Substitutions in a nanobody against a Flavobacteriia RNA-binding protein

The target was an RNA-binding protein from Flavobacteriia, or possibly one domain of it.

Target sequence: MSNPKDKYEPKPIKSVLKDIIAQKPLKKGVQQIRICNAWAETMGEHIASYTDEVRFSHNTLYVTLHSAPLKMELSYGLDDLVKRINEHLEGNYVQKIALI

Starting nanobody: QVQLQESGGGLVQAGGSLRLSCAASGGTEFITAVGWFRQAPGKEREFVAASDWISGSTYYADSVRGRFTISRDNAKNTVYLEMNSLKPEDTAVYYCAASLYKVPRVGLPREYMFWGQGTQVTVSS

Modelled complex:
Amino acid sequence: MSNPKDKYEPKPIKSVLKDIIAQKPLKKGVQQIRICNAWAETMGEHIASYTDEVRFSHNTLYVTLHSAPLKMELSYGLDDLVKRINEHLEGNYVQKIALI
Amino acid sequence: QVQLQESGGGLVQAGGSLRLSCAASGGTEFITAVGWFRQAPGKEREFVAASDWISGSTYYADSVRGRFTISRDNAKNTVYLEMNSLKPEDTAVYYCAASLYKVPRVGLPREYMFWGQGTQVTVSS
Repeated sequence: MSNPKDKYEPKPIKSVLKDIIAQKPLKKGVQQIRICNAWAETMGEHIASYTDEVRFSHNTLYVTLHSAPLKMELSYGLDDLVKRINEHLEGNYVQKIALI
Repeated sequence: QVQLQESGGGLVQAGGSLRLSCAASGGTEFITAVGWFRQAPGKEREFVAASDWISGSTYYADSVRGRFTISRDNAKNTVYLEMNSLKPEDTAVYYCAASLYKVPRVGLPREYMFWGQGTQVTVSS
């Protein structure tokens, strides 16, 4: 007679998700989401409310803002923003920010 | 560009009062915080007071708590520093500074993107 516990011990959902995320292509996707989320987390809710889209590609964070005056003000400090976002991420993931 | 201009400095006797103003222009609708800093001759720039415009919270260095008050007038895009019971140790150039992003440590000058030119406050004994 088989042990009922062995028969009814499926992997927990967290363990299954961990294995899927550890696969190389999904691991990159999770990191991309984490990097994109760092924009709002660094800028705060006020500035994030002007953000339509954030994308990360080839070490560049592309941020779409629906305010031309805000784009102009932030453009003066993009190198400093890169440093702040990387400090938040605890690594040198972003090399450039492009405001669209 | 956000521009900041301080005014209201001058010479005052110990125990006196002054009101500093910081007028902001440009992209002022994006400012999240304004801080006051000061630098005395031969000393490093130090934090005085800050106003977080999102939360409404105010912050003060221990050396000025109870004597200085930071406030703002939203209609004029102006921040004030009311300085009472002034001491010779308060003698310094006072700077206002502003940021467009989250300021987790209001007392650190590096958290601020824009700076005024400064206004001299001299307190004679």

All structures and changes in binding below were computed predictions, and none was checked by measurement.

Step 1. L100V+E111D shortened two side chains in the binder's CDR3 loop. L100 had rested against target E73 and L74, and E111 had formed a salt bridge with target R84. Predicted affinity fell sharply, and the starting design remained the incumbent. The variant could not be placed reliably on the target. Both substitutions preserved chemical character, so lost reach was a plausible cause.

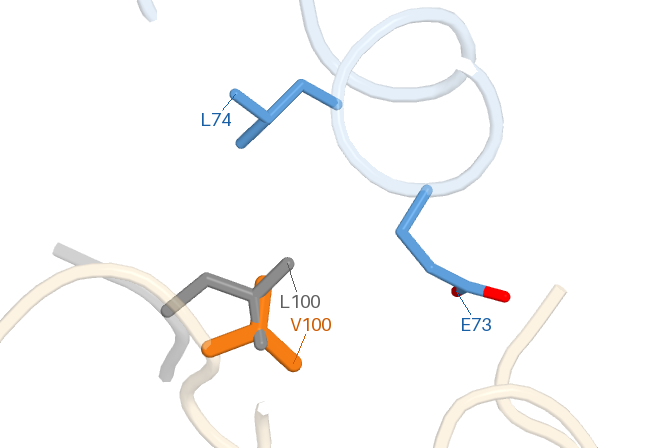
Binder L100V beside target E73 and L74, with the old side chain gray, the new one orange and target residues blue. Here and below, any dashes link polar atoms that lie close in one sampled model; the text counts only contacts that most of the models share.

Step 2. S99A+K102R also lay in CDR3, where S99 had made no lasting contact and K102 had shared a backbone hydrogen bond with target M43. Predicted affinity was essentially unchanged, and the pair was not kept. R102 retained that bond and leaned on target G44, while binder M113 met target L74. The added contacts apparently counted for little here.

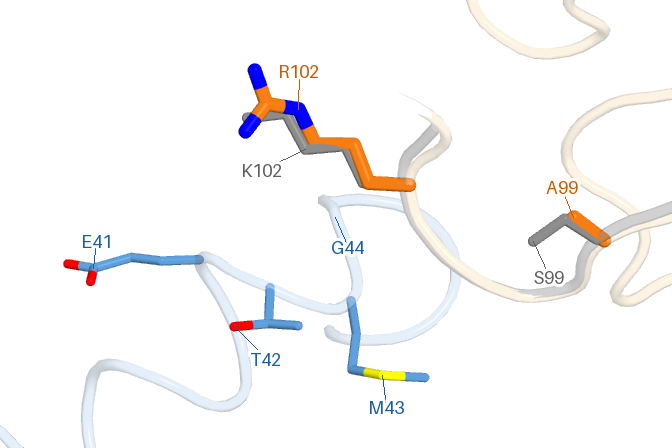
Binder K102R+S99A with target E41, T42, M43 and G44.

Step 3. T32N+K102E+E111P changed a CDR1 threonine that had grazed target H46, along with the CDR3 partners of target M43 and R84. Predicted affinity decreased, so the incumbent stayed. N32 only brushed target M43, H46 and I47, E102 kept the backbone bond and touched target G44, and binder F114 reached target Y76. Proline gave up the salt bridge to R84, which may have mattered, as may the charge reversal at binder position 102.

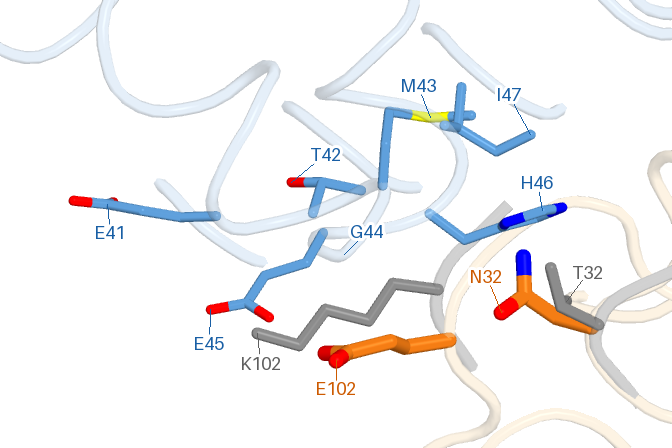
Binder K102E+T32N with target E41 through I47, the old binder overlaid on the new pose.

Step 4. In E29S+S99N+Y101G, the CDR1 residue E29 had made a backbone hydrogen bond to target H46, and S99 had lacked a steady partner. Y101 in CDR3 had lain against target M43, L81 and R84 and hydrogen-bonded to D80. Predicted affinity fell and the variant was dropped. No dependable binding geometry emerged. Removing the tyrosine ring probably emptied a partly hydrophobic site and loosened the loop, although that substitution was not tested alone.

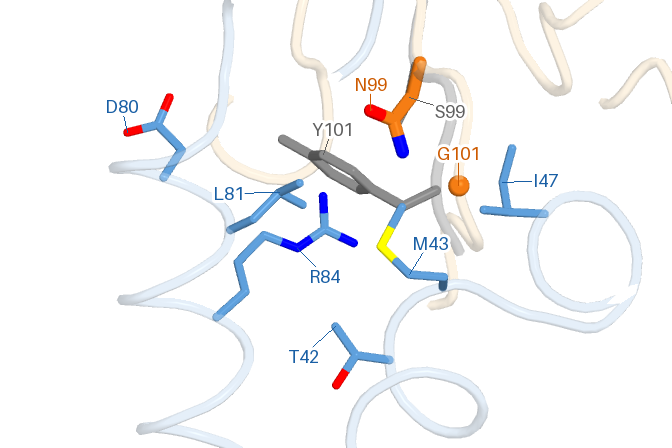
Binder Y101G+S99N with target M43, D80, L81 and R84.

Step 5. G26R+L100F+K102R enlarged three residues. G26 in CDR1 had only skimmed target E73, L100 had touched target E73 and L74, and K102 had bonded to the backbone of target M43. Predicted affinity rose, making this variant the incumbent. R26 formed a salt bridge with E73, F100 extended to target I47 and L70, and R102 added a backbone bond to target T42 and contact with G44. Binder V2 settled against E73, while binder Q1 and G27 lost their backbone bonds to it. Charge pairing and fuller hydrophobic contact could each have helped.

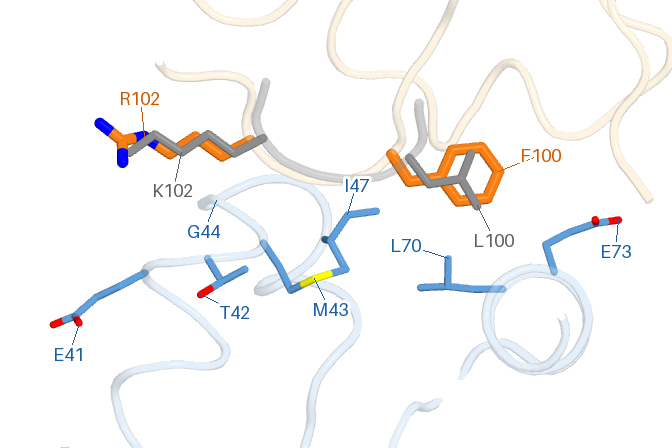
Binder K102R+L100F with target T42, M43, G44, I47, L70 and E73.

Step 6. Y101W+E111Y replaced the tyrosine that had covered target M43, L81 and R84, by now hydrogen-bonding to R84, and the glutamate paired with that same arginine. Predicted affinity held about level, leaving the incumbent in place. W101 covered the same residues plus target D80, and Y111 lay against R84 and hydrogen-bonded to target E87. The new contacts may simply have offset the loss of the polar bonds to R84.

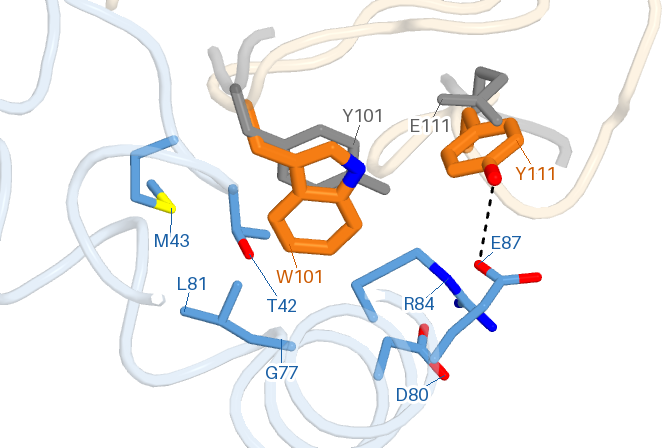
Binder Y101W+E111Y with target M43, D80, L81, R84 and E87.

Step 7. Y101R+V106P altered the same tyrosine, on target M43, L81 and R84, and a CDR3 valine with no stable contact. Predicted affinity increased, and both substitutions were carried forward. R101 stayed against M43 and R84 and formed a salt bridge with target D80, while P106 remained off the target. Arginine plausibly suited the site by offering a nonpolar stem to the methionine and a positive tip to the aspartate. That charge sat near R84, however, and binder E111 lost its salt bridge there. Proline may also have contributed by stiffening the loop.

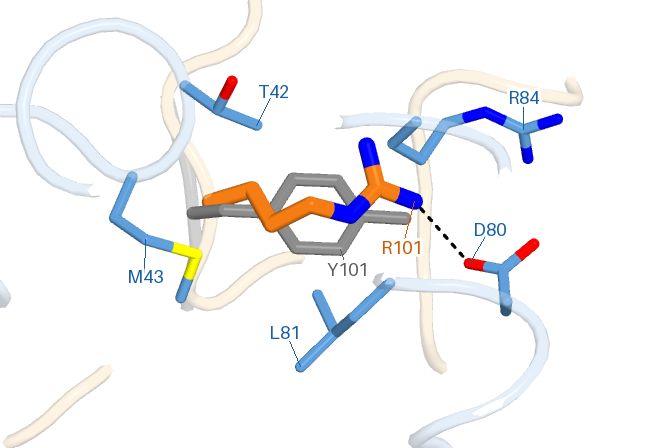
Binder Y101R with target T42, M43, D80, L81 and R84.

Step 8. F100L+P104L removed the ring that had spanned target I47, L70, E73 and L74, together with a CDR3 proline that had no regular partner. A decrease in predicted affinity followed, and the incumbent was retained. L100 reached only E73 and L74, and L104 found no lasting contact. Binder R26 lost its salt bridge, and binder T32 left target H46. Either reduced packing or a more flexible loop could have been responsible.

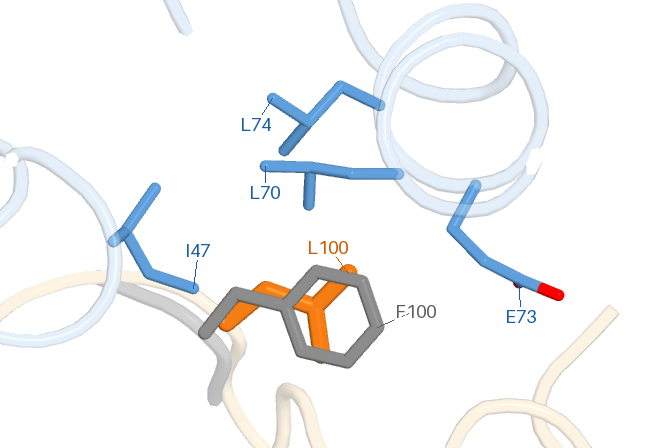
Binder F100L with target I47, L70, E73 and L74.

Step 9. R26K+F30Q+R110G involved both contacting loops. In CDR1, R26 had paired with target E73, and F30 had nestled against target Y50, P69 and L70. In CDR3, R110 had lain along target R84 and paired with E87. Predicted affinity fell steeply, and none of the three was kept. The complex was too uncertain to assign contacts. Putting a polar amide on a hydrophobic patch and deleting the partner of E87 were both likely costs.

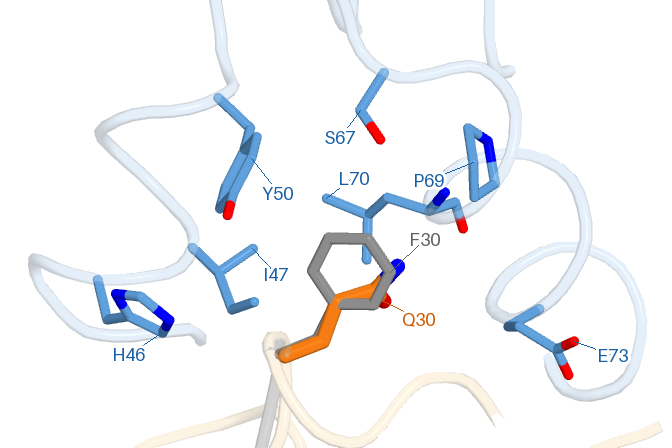
Binder F30Q, overlaid on the earlier design's pose, with target I47, Y50, P69 and L70.

Step 10. R101L+R102S exchanged neighboring arginines. R101 had touched target M43 and R84 and paired with D80, while R102 had bonded to the backbone of target T42 and M43 and touched G44. Relative to the incumbent, which stayed, predicted affinity decreased. L101 fitted against target M43, L81 and R84 but could not pair with D80, and S102 kept only the M43 bond. This suggested that nonpolar contact alone did not replace what the arginines had supplied.

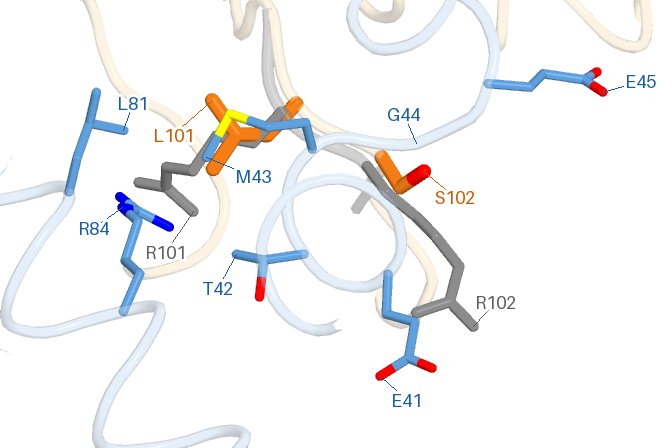
Binder R101L+R102S with target T42, M43, G44, L81 and R84.

Step 11. R26Y+R110D replaced the arginines that had formed salt bridges with target E73 and E87, respectively. Predicted affinity fell, and the pair was set aside. Y26 made only glancing contact with E73. D110 made a backbone hydrogen bond to target R84, and binder E111 regained its salt bridge there. Those gains seemingly did not make up for removing positive charge opposite the target's glutamates.

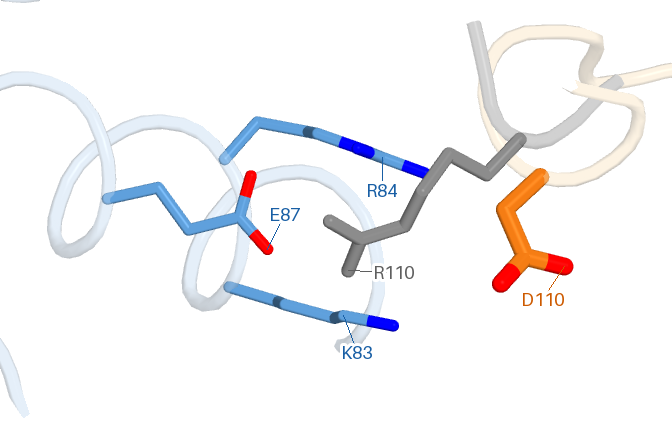
Binder R110D with target K83, R84 and E87.

Step 12. S99A+F100L changed a serine without steady contacts and the phenylalanine lying on target I47, L70, E73 and L74. Predicted affinity rose, and the variant became the incumbent. A99 stayed off the target, L100 touched only E73 and L74, and binder R26 lost its salt bridge. Binder Q1 regained its backbone bond to E73, binder F30 reached E73, and binder F114 met target Y76. The contacts did not clearly explain the gain. Since step 8 had made F100L in the same parent, the difference pointed to a benefit from A99, a cost from L104, or both, perhaps through loop shape.

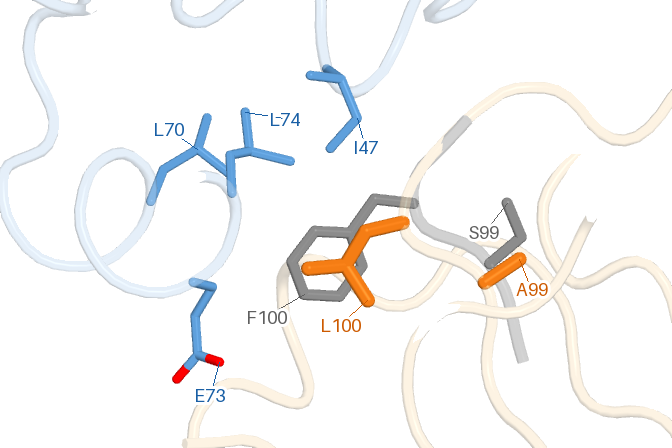
Binder F100L+S99A with target I47, L70, E73 and L74.

Step 13. L100D+R102Y+F114Q lay entirely in CDR3. L100 had contacted target E73 and L74, R102 had bonded to the backbone of target E41 and M43 and touched G44, and F114 had rested on target Y76. There was a large decrease in predicted affinity, and the incumbent stood. No reliable complex was obtained. An aspartate beside the acidic E73 and nonpolar L74 was probably unfavorable, though the other substitutions could have shared the blame.

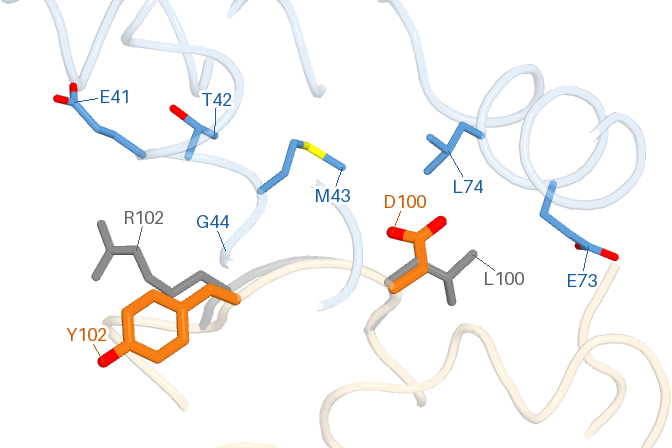
Binder R102Y+L100D, overlaid on the earlier design's pose, with target E41 through G44, E73 and L74.

Step 14. R101Y+M113L restored the starting tyrosine where arginine had touched target M43 and R84 and paired with D80, and changed a CDR3 methionine that had lain on target L74 and G77. Predicted affinity fell markedly, so neither was kept. Y101 covered target M43, L81 and R84 and hydrogen-bonded to D80, and binder E111 paired with R84 again. L113 touched only G77. Losing the D80 salt bridge was a likely cost, consistent with steps 7 and 10, but so was leucine's failure to reach L74.

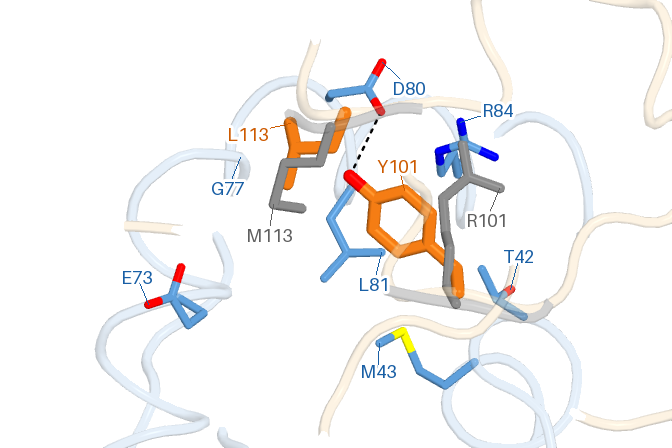
Binder R101Y+M113L with target M43, G77, D80, L81 and R84.

Step 15. R101G+R102Y replaced the arginine lying among target M43, D80 and R84 and the one running along target E41, M43 and G44. Predicted affinity decreased greatly, and the incumbent was unchanged. The variant's placement was uncertain. As in step 4, glycine left no side chain to fill the site, and tyrosine may have fitted poorly beside the target backbone.

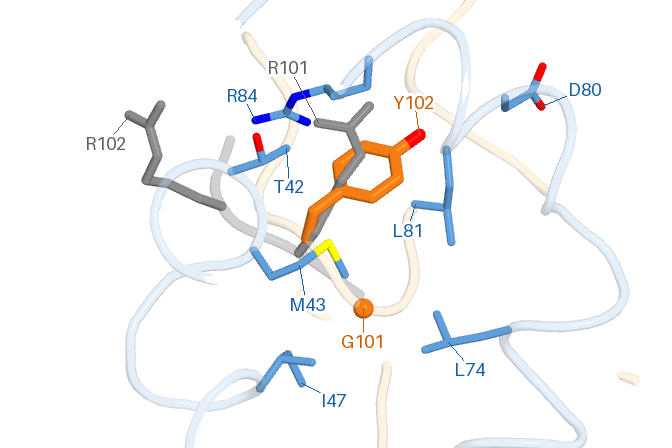
Binder R102Y+R101G with target T42, M43, D80, L81 and R84.

Step 16. F30L+R102F+R110Y affected three separate patches. F30 had touched target Y50, P69, L70 and E73, R102 had engaged target E41, M43 and G44, and R110 had paired with target E87. The result was a steep fall in predicted affinity, and the variant was discarded. With no trustworthy arrangement to inspect, the smaller side chain at 30, the bulky ring at 102 and the lost charge at 110 all remained possible causes.

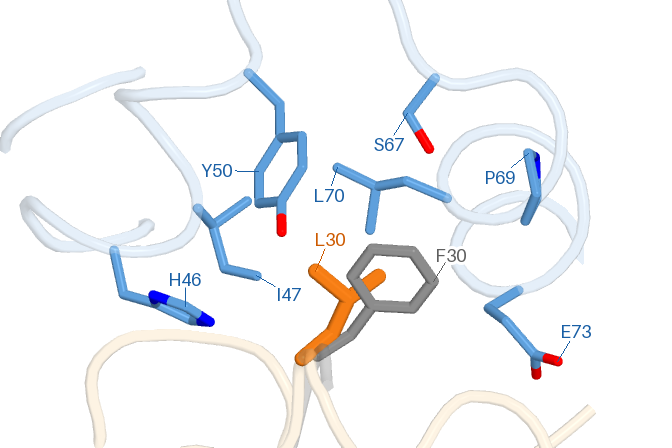
Binder F30L, overlaid on the earlier design's pose, with target Y50, P69, L70 and E73.

Step 17. In E29Q+R102H+R105K, E29 had made a backbone bond to target H46, and R102 had engaged target E41, M43 and G44. R105 in CDR3 had paired with target E87 close to R84. Predicted affinity scarcely moved, and the incumbent was retained. Q29 and H102 kept the backbone bonds to H46 and M43, which probably explained the tolerance, since such bonds need no particular side chain. K105 had no steady contact, perhaps shedding repulsion from R84 along with attraction to E87.

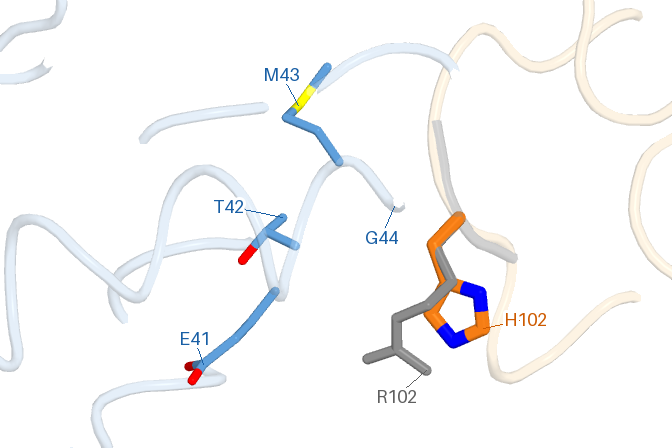
Binder R102H with target E41, T42, M43 and G44.

The best design overall came from step 12 and carried G26R+S99A+Y101R+K102R+V106P, with position 100 back at leucine. Its predicted affinity was far above that of the start, and its interface was modelled with confidence.

Final nanobody: QVQLQESGGGLVQAGGSLRLSCAASRGTEFITAVGWFRQAPGKEREFVAASDWISGSTYYADSVRGRFTISRDNAKNTVYLEMNSLKPEDTAVYYCAAALRRVPRPGLPREYMFWGQGTQVTVSS

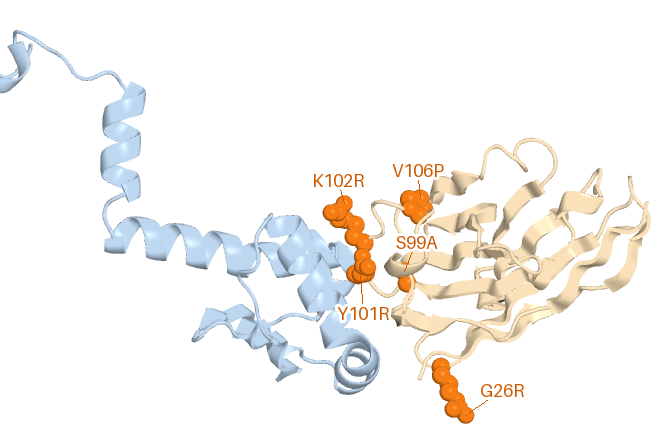
The final complex, with the target pale blue, the binder pale orange and side chains that differ from the start as orange spheres.

Against this target, the predictions favored hydrophobic contacts flanked by positive side chains, although every step combined substitutions and individual roles remained inferences. Binder F30 supplied a ring for target Y50, P69 and L70. Leucine or phenylalanine at binder position 100 covered target E73 and L74, with binder M113 on target L74 and G77 and binder F114 on target Y76. Arginine was favored at binder position 101, opposite target D80, and at 110, opposite target E87. The role of binder R26 was less certain, because its salt bridge did not persist. Binder positions 29 and 102 bonded through the backbone and tolerated some variation, including glutamine at 29 and histidine at 102.

The predictions went against binders with valine or aspartate at 100, glycine at 101, phenylalanine or tyrosine at 102, or leucine at 104 or 113, and against those that gave up F30 or the positive charge at 101 or 110.